A protein surface rich in charged side chains poses a problem for any binder: its polar groups are well served by water, and covering them has a cost that new contacts must repay. The site considered here, on a carboxymuconolactone decarboxylase family protein from Alcaligenaceae, is largely helical and mixes glutamates and lysines with histidines, alanines and leucines. The binder is a nanobody (VHH). All structures and binding outcomes described here come from computation, with no measurement behind them.

Target sequence: MSTLNESEQKKIEALEANYHHVLGFVPDRIHSRITLGVQTAPEMTEGVEKLRAQLLEPAALDLKTSQLMAFGMLLMNLSQAAENHAVAALRAGASVEELQAVAGIAFVFRGIPAINLSGDAIAGALKKIG

Starting nanobody: EVQLVESGGGLVQTGGSLRLSCTASGSIFIFKLLGWYRQVPGTQYELVAGITDRGYTNYEDSVKGRFTISRDNAKNTLYLQMNSLKPEDTGMYYCAGYTGDDFSRSWGQGTQVTVSS

Residues are numbered sequentially along each chain, without an antibody numbering scheme. In the starting model, the nanobody's framework lies against the target's N-terminal helix. CDR1 meets target H20 and H21, CDR2 reaches target G24, R91 and A92, and CDR3 extends from the N-terminal helix to target K50 and A53.

## Design 1: K32->I + F103->H

In CDR1, K32 rests on target H21 and forms a salt bridge with target E57. In CDR3, F103 lies against target L15, K50 and A53. Predicted affinity following K32->I + F103->H turns out far lower than that of the starting design.

The nanobody cannot be placed reliably on the target, so there are no new contacts to read. Losing the charge pair or making position 103 more polar could each be responsible, and neither mutation is kept.

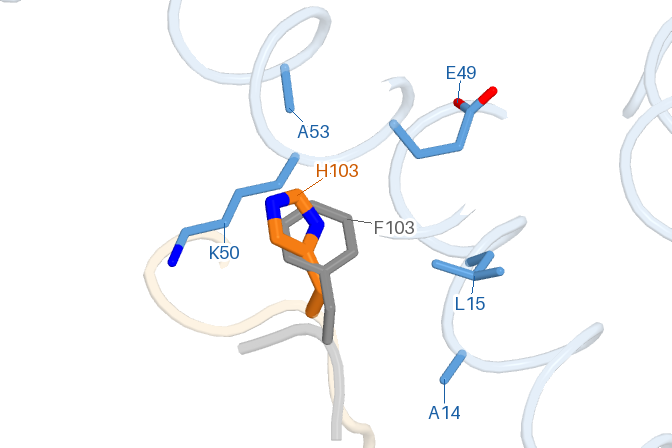
F103->H, with the old side chain in gray, the new one in orange, and target residues including L15, K50 and A53 in blue. The close-ups each come from a single predicted structure, whose polar contacts are dashed; the text follows the consensus of the predictions, so the two can differ.

## Design 2: Y98->H

Y98 of CDR3 covers target A17, N18 and H21 and makes a hydrogen bond to N18. Following Y98->H, the nanobody is expected to bind far less tightly than the starting design.

Again, no dependable binding geometry emerges. Histidine is aromatic and can form hydrogen bonds, but it is shorter and more polar than tyrosine, and probably cannot supply the same reach and packing. Y98 stays.

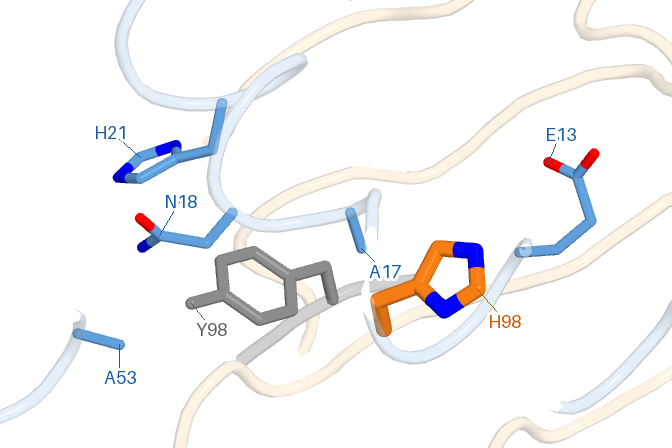
Y98->H beside target A17, N18 and H21.

## Design 3: F103->R

Arginine replaces the phenyl ring that touches target L15, K50 and A53. Next to the starting design, the F103->R variant is predicted to bind worse.

R103 brings its positive charge close to that of target K50. Repulsion in place of nonpolar packing is the likely cause, even though target E46 and E49 are in the neighborhood. The starting design remains the best so far.

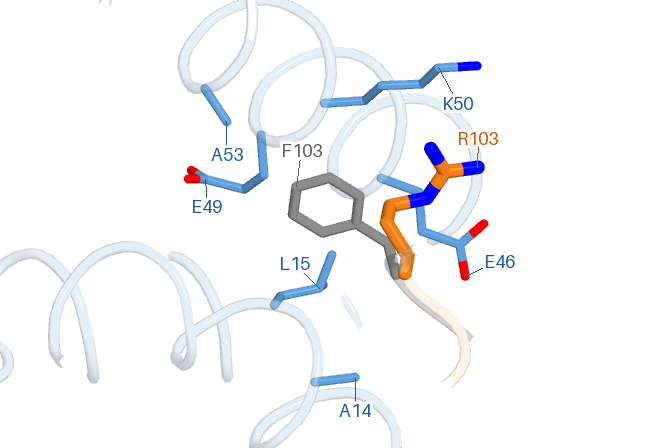
F103->R among target L15, E46, E49, K50 and A53.

## Design 4: L33->F + R105->L

L33 of CDR1 sits against target H20 and H21, while R105 of CDR3 forms a salt bridge with target E13 and touches A14. Computed affinity following L33->F + R105->L turns out higher, making this the best design so far.

F33 meets the same histidines, and L105 lies against target E13 and A14. The backbone of nanobody Y45 gains a hydrogen bond to target Q9. Nanobody Q39 and N58 lose their hydrogen bonds to target Q9 and the H20 backbone, respectively, and nanobody Q44 leaves target L4.

An aromatic ring may suit the histidines better than leucine does, and an exposed salt bridge is often worth little because water competes for both charges. Neither mutation is tested alone, so the gain belongs to the pair, and both are carried forward.

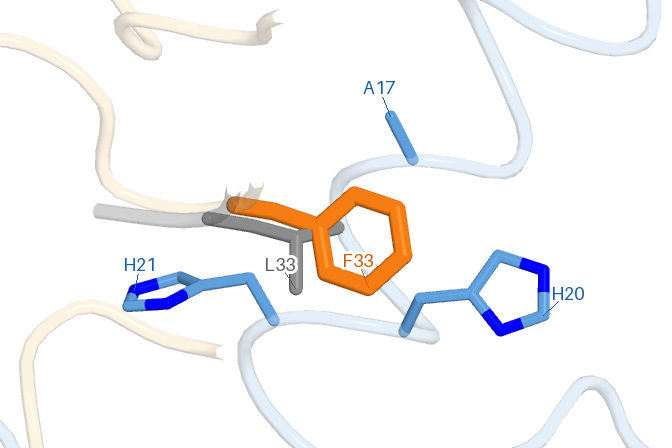
L33->F next to target A17, H20 and H21.

## Design 5: G100->L

G100 of CDR3 has no persistent contact with the target. Following G100->L, the nanobody is expected to bind about as tightly as the best design so far.

L100 reaches target E57, and nanobody L105 adds contact with target A17. However, the salt bridge from nanobody K32 to E57 disappears, as do the contacts of nanobody T52 with target H21 and of nanobody F103 with target K50. The gains and losses appear to cancel, and glycine is retained.

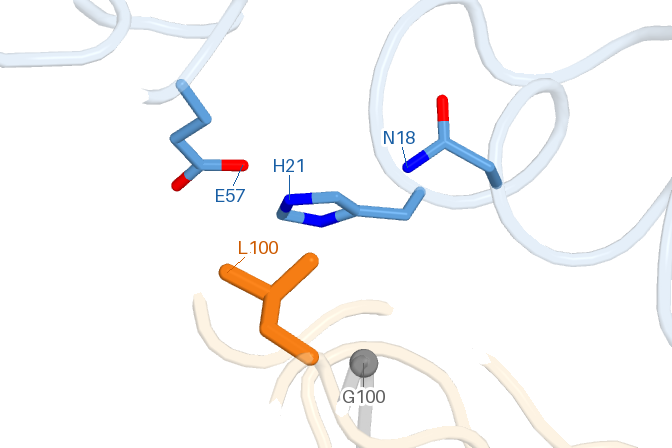
G100->L with target N18, H21 and E57.

## Design 6: T52->Y + R54->I

In CDR2, T52 touches target H21, while R54 lies on target A92 and hydrogen-bonds to the backbone of target R91. Next to the best design so far, the T52->Y + R54->I variant is predicted to bind far worse.

Y52 contacts target H20, H21, G24 and R91, with hydrogen bonds to the backbones of H20 and G24. I54 rests on R91 without the former hydrogen bond. Nanobody N58 also gains a bond to the target G24 backbone, and L105 reaches target A17.

These plentiful contacts do not explain the loss. Crowding by tyrosine or removal of the arginine might contribute, but the two cannot be separated. Both mutations are dropped.

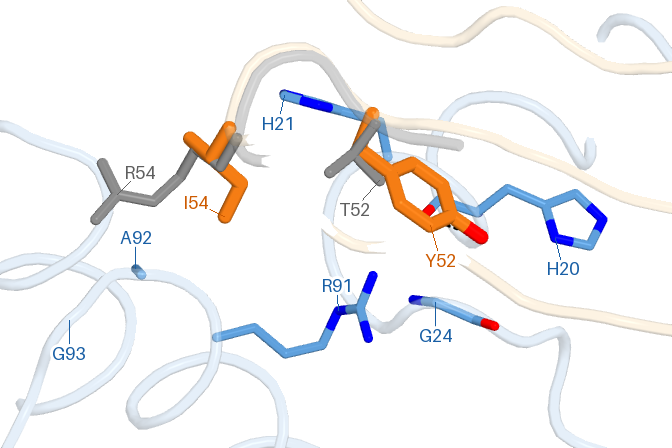
T52->Y + R54->I near target H20, H21, G24, R91 and A92.

## Design 7: Y56->A

Y56 of CDR2 leans on target R91 and hydrogen-bonds to the backbone of target L90. Modelled affinity following Y56->A turns out higher than that of the best design so far.

A56 only grazes R91, but new hydrogen bonds appear elsewhere: from the nanobody T57 backbone to target R91, from nanobody N58 to the target G24 backbone, and from the nanobody K32 backbone to target H21. Removing the ring plausibly lets the loops settle into a better fit. Y56->A joins L33->F + R105->L in the best design so far.

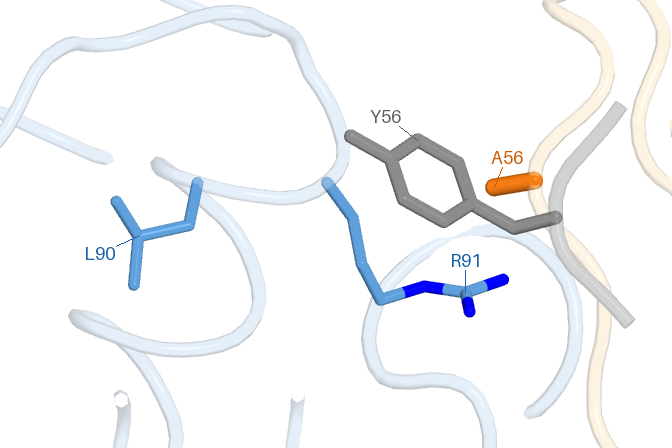
Y56->A beside target L90 and R91.

## Design 8: F103->Y

F103 now contacts target K50 and A53, and tyrosine adds a hydroxyl to its ring. Following F103->Y, the nanobody is expected to bind about as tightly as the best design so far.

Y103 keeps both contacts and extends to target Q54. The hydroxyl makes no hydrogen bond to the target, which may be why it is tolerated without benefit. The mutation is not kept.

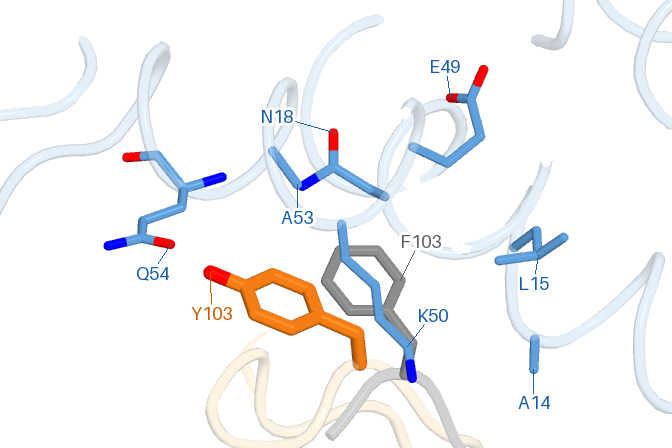
F103->Y with target residues including K50, A53 and Q54.

## Design 9: Y98->V

Valine replaces the tyrosine that spans target A17, N18 and H21 and hydrogen-bonds to N18. Next to the best design so far, the Y98->V variant is predicted to bind far worse.

V98 reaches only A17, although nanobody F103 picks up contact with N18. Together with the histidine result, this suggests that the position needs tyrosine's long aromatic side chain and its polar tip, though their separate contributions are unknown. Y98 is retained.

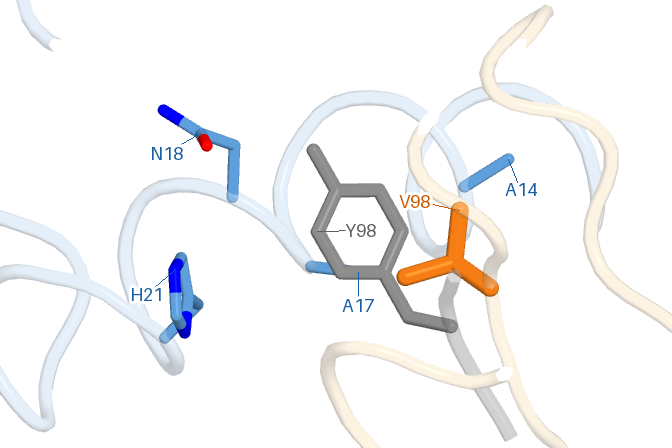
Y98->V facing target A14, A17, N18 and H21.

## Design 10: R54->F

In the best design so far, R54 rests against target A92. Predicted affinity following R54->F turns out essentially unchanged.

F54 spreads over target H21, L63, R91 and A92, while nanobody Y98 loses contact with H21, so one contact may be traded for others. A positive charge appears dispensable at position 54. That casts some suspicion on T52->Y in design 6, although isoleucine need not behave like phenylalanine. R54 stays.

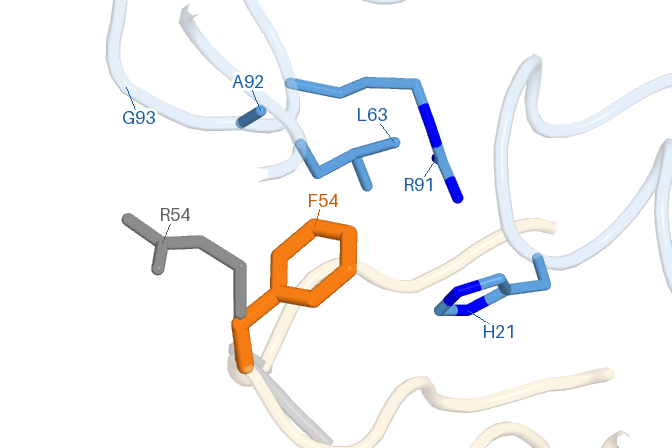
R54->F among target H21, L63, R91 and A92.

## Design 11: N58->Y

N58 of CDR2 sits against target G24, a loop residue, and hydrogen-bonds to its backbone. Following N58->Y, the nanobody is expected to bind far less tightly than the best design so far.

Y58 lies on target H20 instead. The bond to G24 is gone, along with the one from the nanobody T57 backbone to target R91. Nanobody F33 and Y45 also lose contact with target H21 and E13, respectively. The ring probably does not fit where the small amide does, and so disturbs the wider interface. N58 is kept.

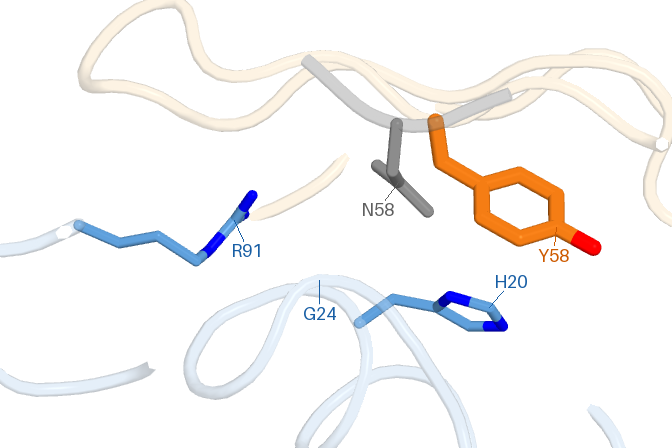
N58->Y near target H20, G24 and R91.

## Design 12: L105->Y

L105 lies along target E13 and A14. Next to the best design so far, the L105->Y variant is computed to bind worse.

Y105 keeps those contacts and adds target A17, but nanobody Y45 loses its contact with E13. The larger ring may interfere with framework packing on this helix, where a compact leucine fits more easily. L105 stays.

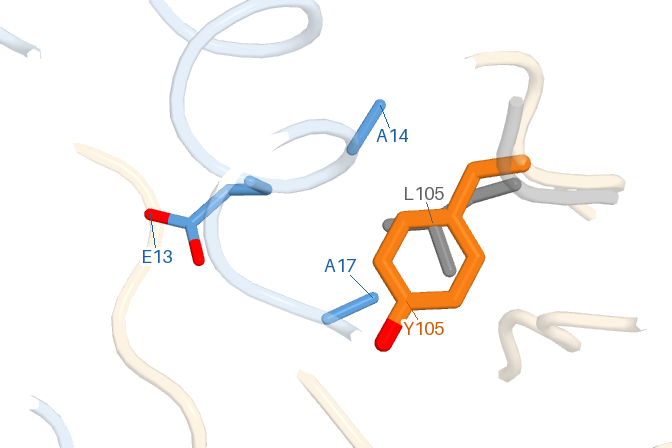
L105->Y alongside target E13, A14 and A17.

## Design 13: A56->F

A56 makes only glancing contact with target R91. Predicted affinity following A56->F turns out lower than that of the best design so far.

F56 presses against R91, and the nanobody T57 backbone loses its hydrogen bond to that residue. Since phenylalanine lacks a hydroxyl, the drawback of the original tyrosine probably lies in its bulk. Alanine is retained.

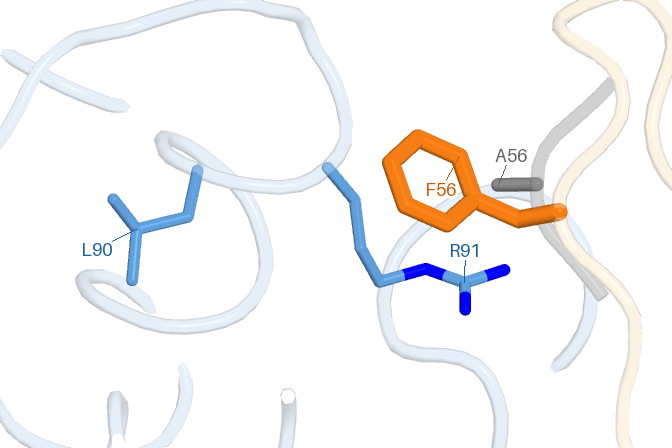
A56->F beside target L90 and R91.

## Design 14: A56->L

Leucine, an aliphatic side chain, now replaces the alanine at the edge of target R91. Following A56->L, the nanobody is expected to bind less tightly than the best design so far.

L56 contacts R91, but the nanobody T57 backbone bond is again lost, and nanobody Y98 parts from target H21. The tyrosine, phenylalanine and leucine variants all lack that bond, which points to size more than aromaticity as the obstacle. A56 stays.

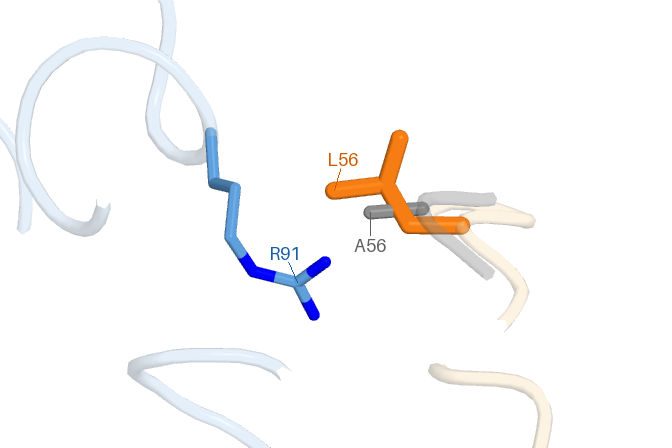
A56->L next to target R91.

## Design 15: F103->V

Valine replaces the ring that lies against target K50 and A53. Next to the best design so far, the F103->V variant is predicted to bind better, and the mutation is kept.

V103 nestles among target L15, E46, E49 and K50, and nanobody L105 gains contact with target A17. A short, branched side chain may fit between L15 and the hydrocarbon stems of the charged residues better than phenylalanine or tyrosine, without the repulsion that arginine brings.

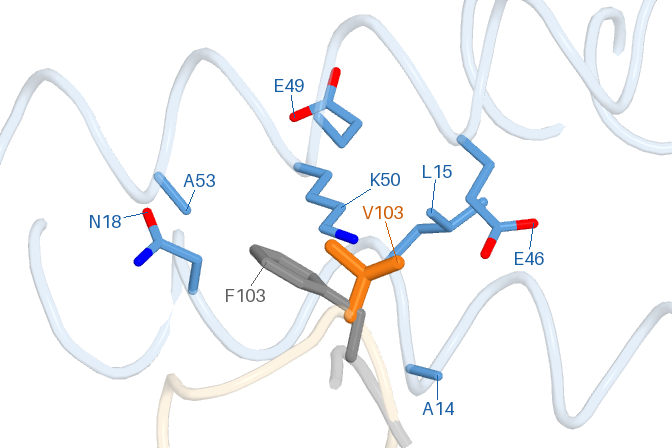
F103->V among target L15, E46, E49, K50 and A53.

## What the target asks of a binder

The best design overall is design 15, which carries L33->F + Y56->A + F103->V + R105->L. It is predicted to bind far better than the starting nanobody, and its interface is modelled with confidence.

Final sequence: EVQLVESGGGLVQTGGSLRLSCTASGSIFIFKFLGWYRQVPGTQYELVAGITDRGATNYEDSVKGRFTISRDNAKNTLYLQMNSLKPEDTGMYYCAGYTGDDVSLSWGQGTQVTVSS

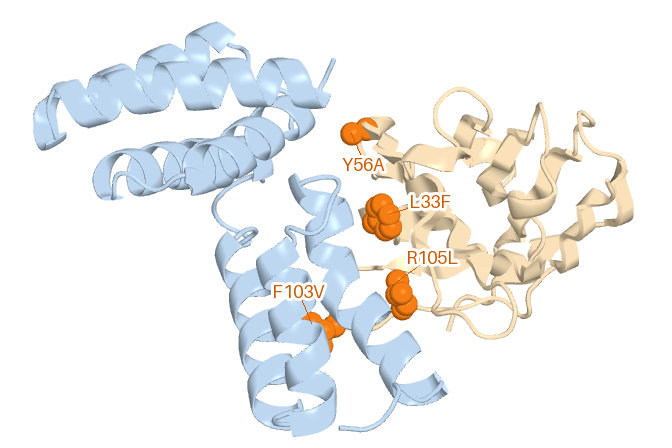
The final complex, with the target in pale blue, the nanobody in pale orange, and side chains that differ from the start as orange spheres.

Along the target's N-terminal helix, the predictions favor tyrosine at nanobody position 98, covering target A17, N18 and H21 and hydrogen-bonding to N18. They also favor, as a pair, phenylalanine at 33 against the target histidines and leucine at 105 against target E13 and A14. At 103, the small nonpolar valine fares best of the residues tried. Nanobody K32 pairs with target E57, and framework residues Y37, Q44, Y45, L47 and W107 line the helix, although none of these is tested alone.

In CDR2, the predictions favor alanine at 56 and asparagine at 58, which appear to allow hydrogen bonds to target R91 and the G24 backbone. Position 54 accepts arginine or phenylalanine.

They disfavor bulky residues at 56 and 58, histidine or valine at 98, tyrosine at 105, and a positive charge at 103 beside target K50, as well as the pairs K32->I + F103->H and T52->Y + R54->I. On this surface, additional side-chain contact is a poor guide to predicted affinity, and a smaller residue can be the better choice when it leaves its neighbors room to engage.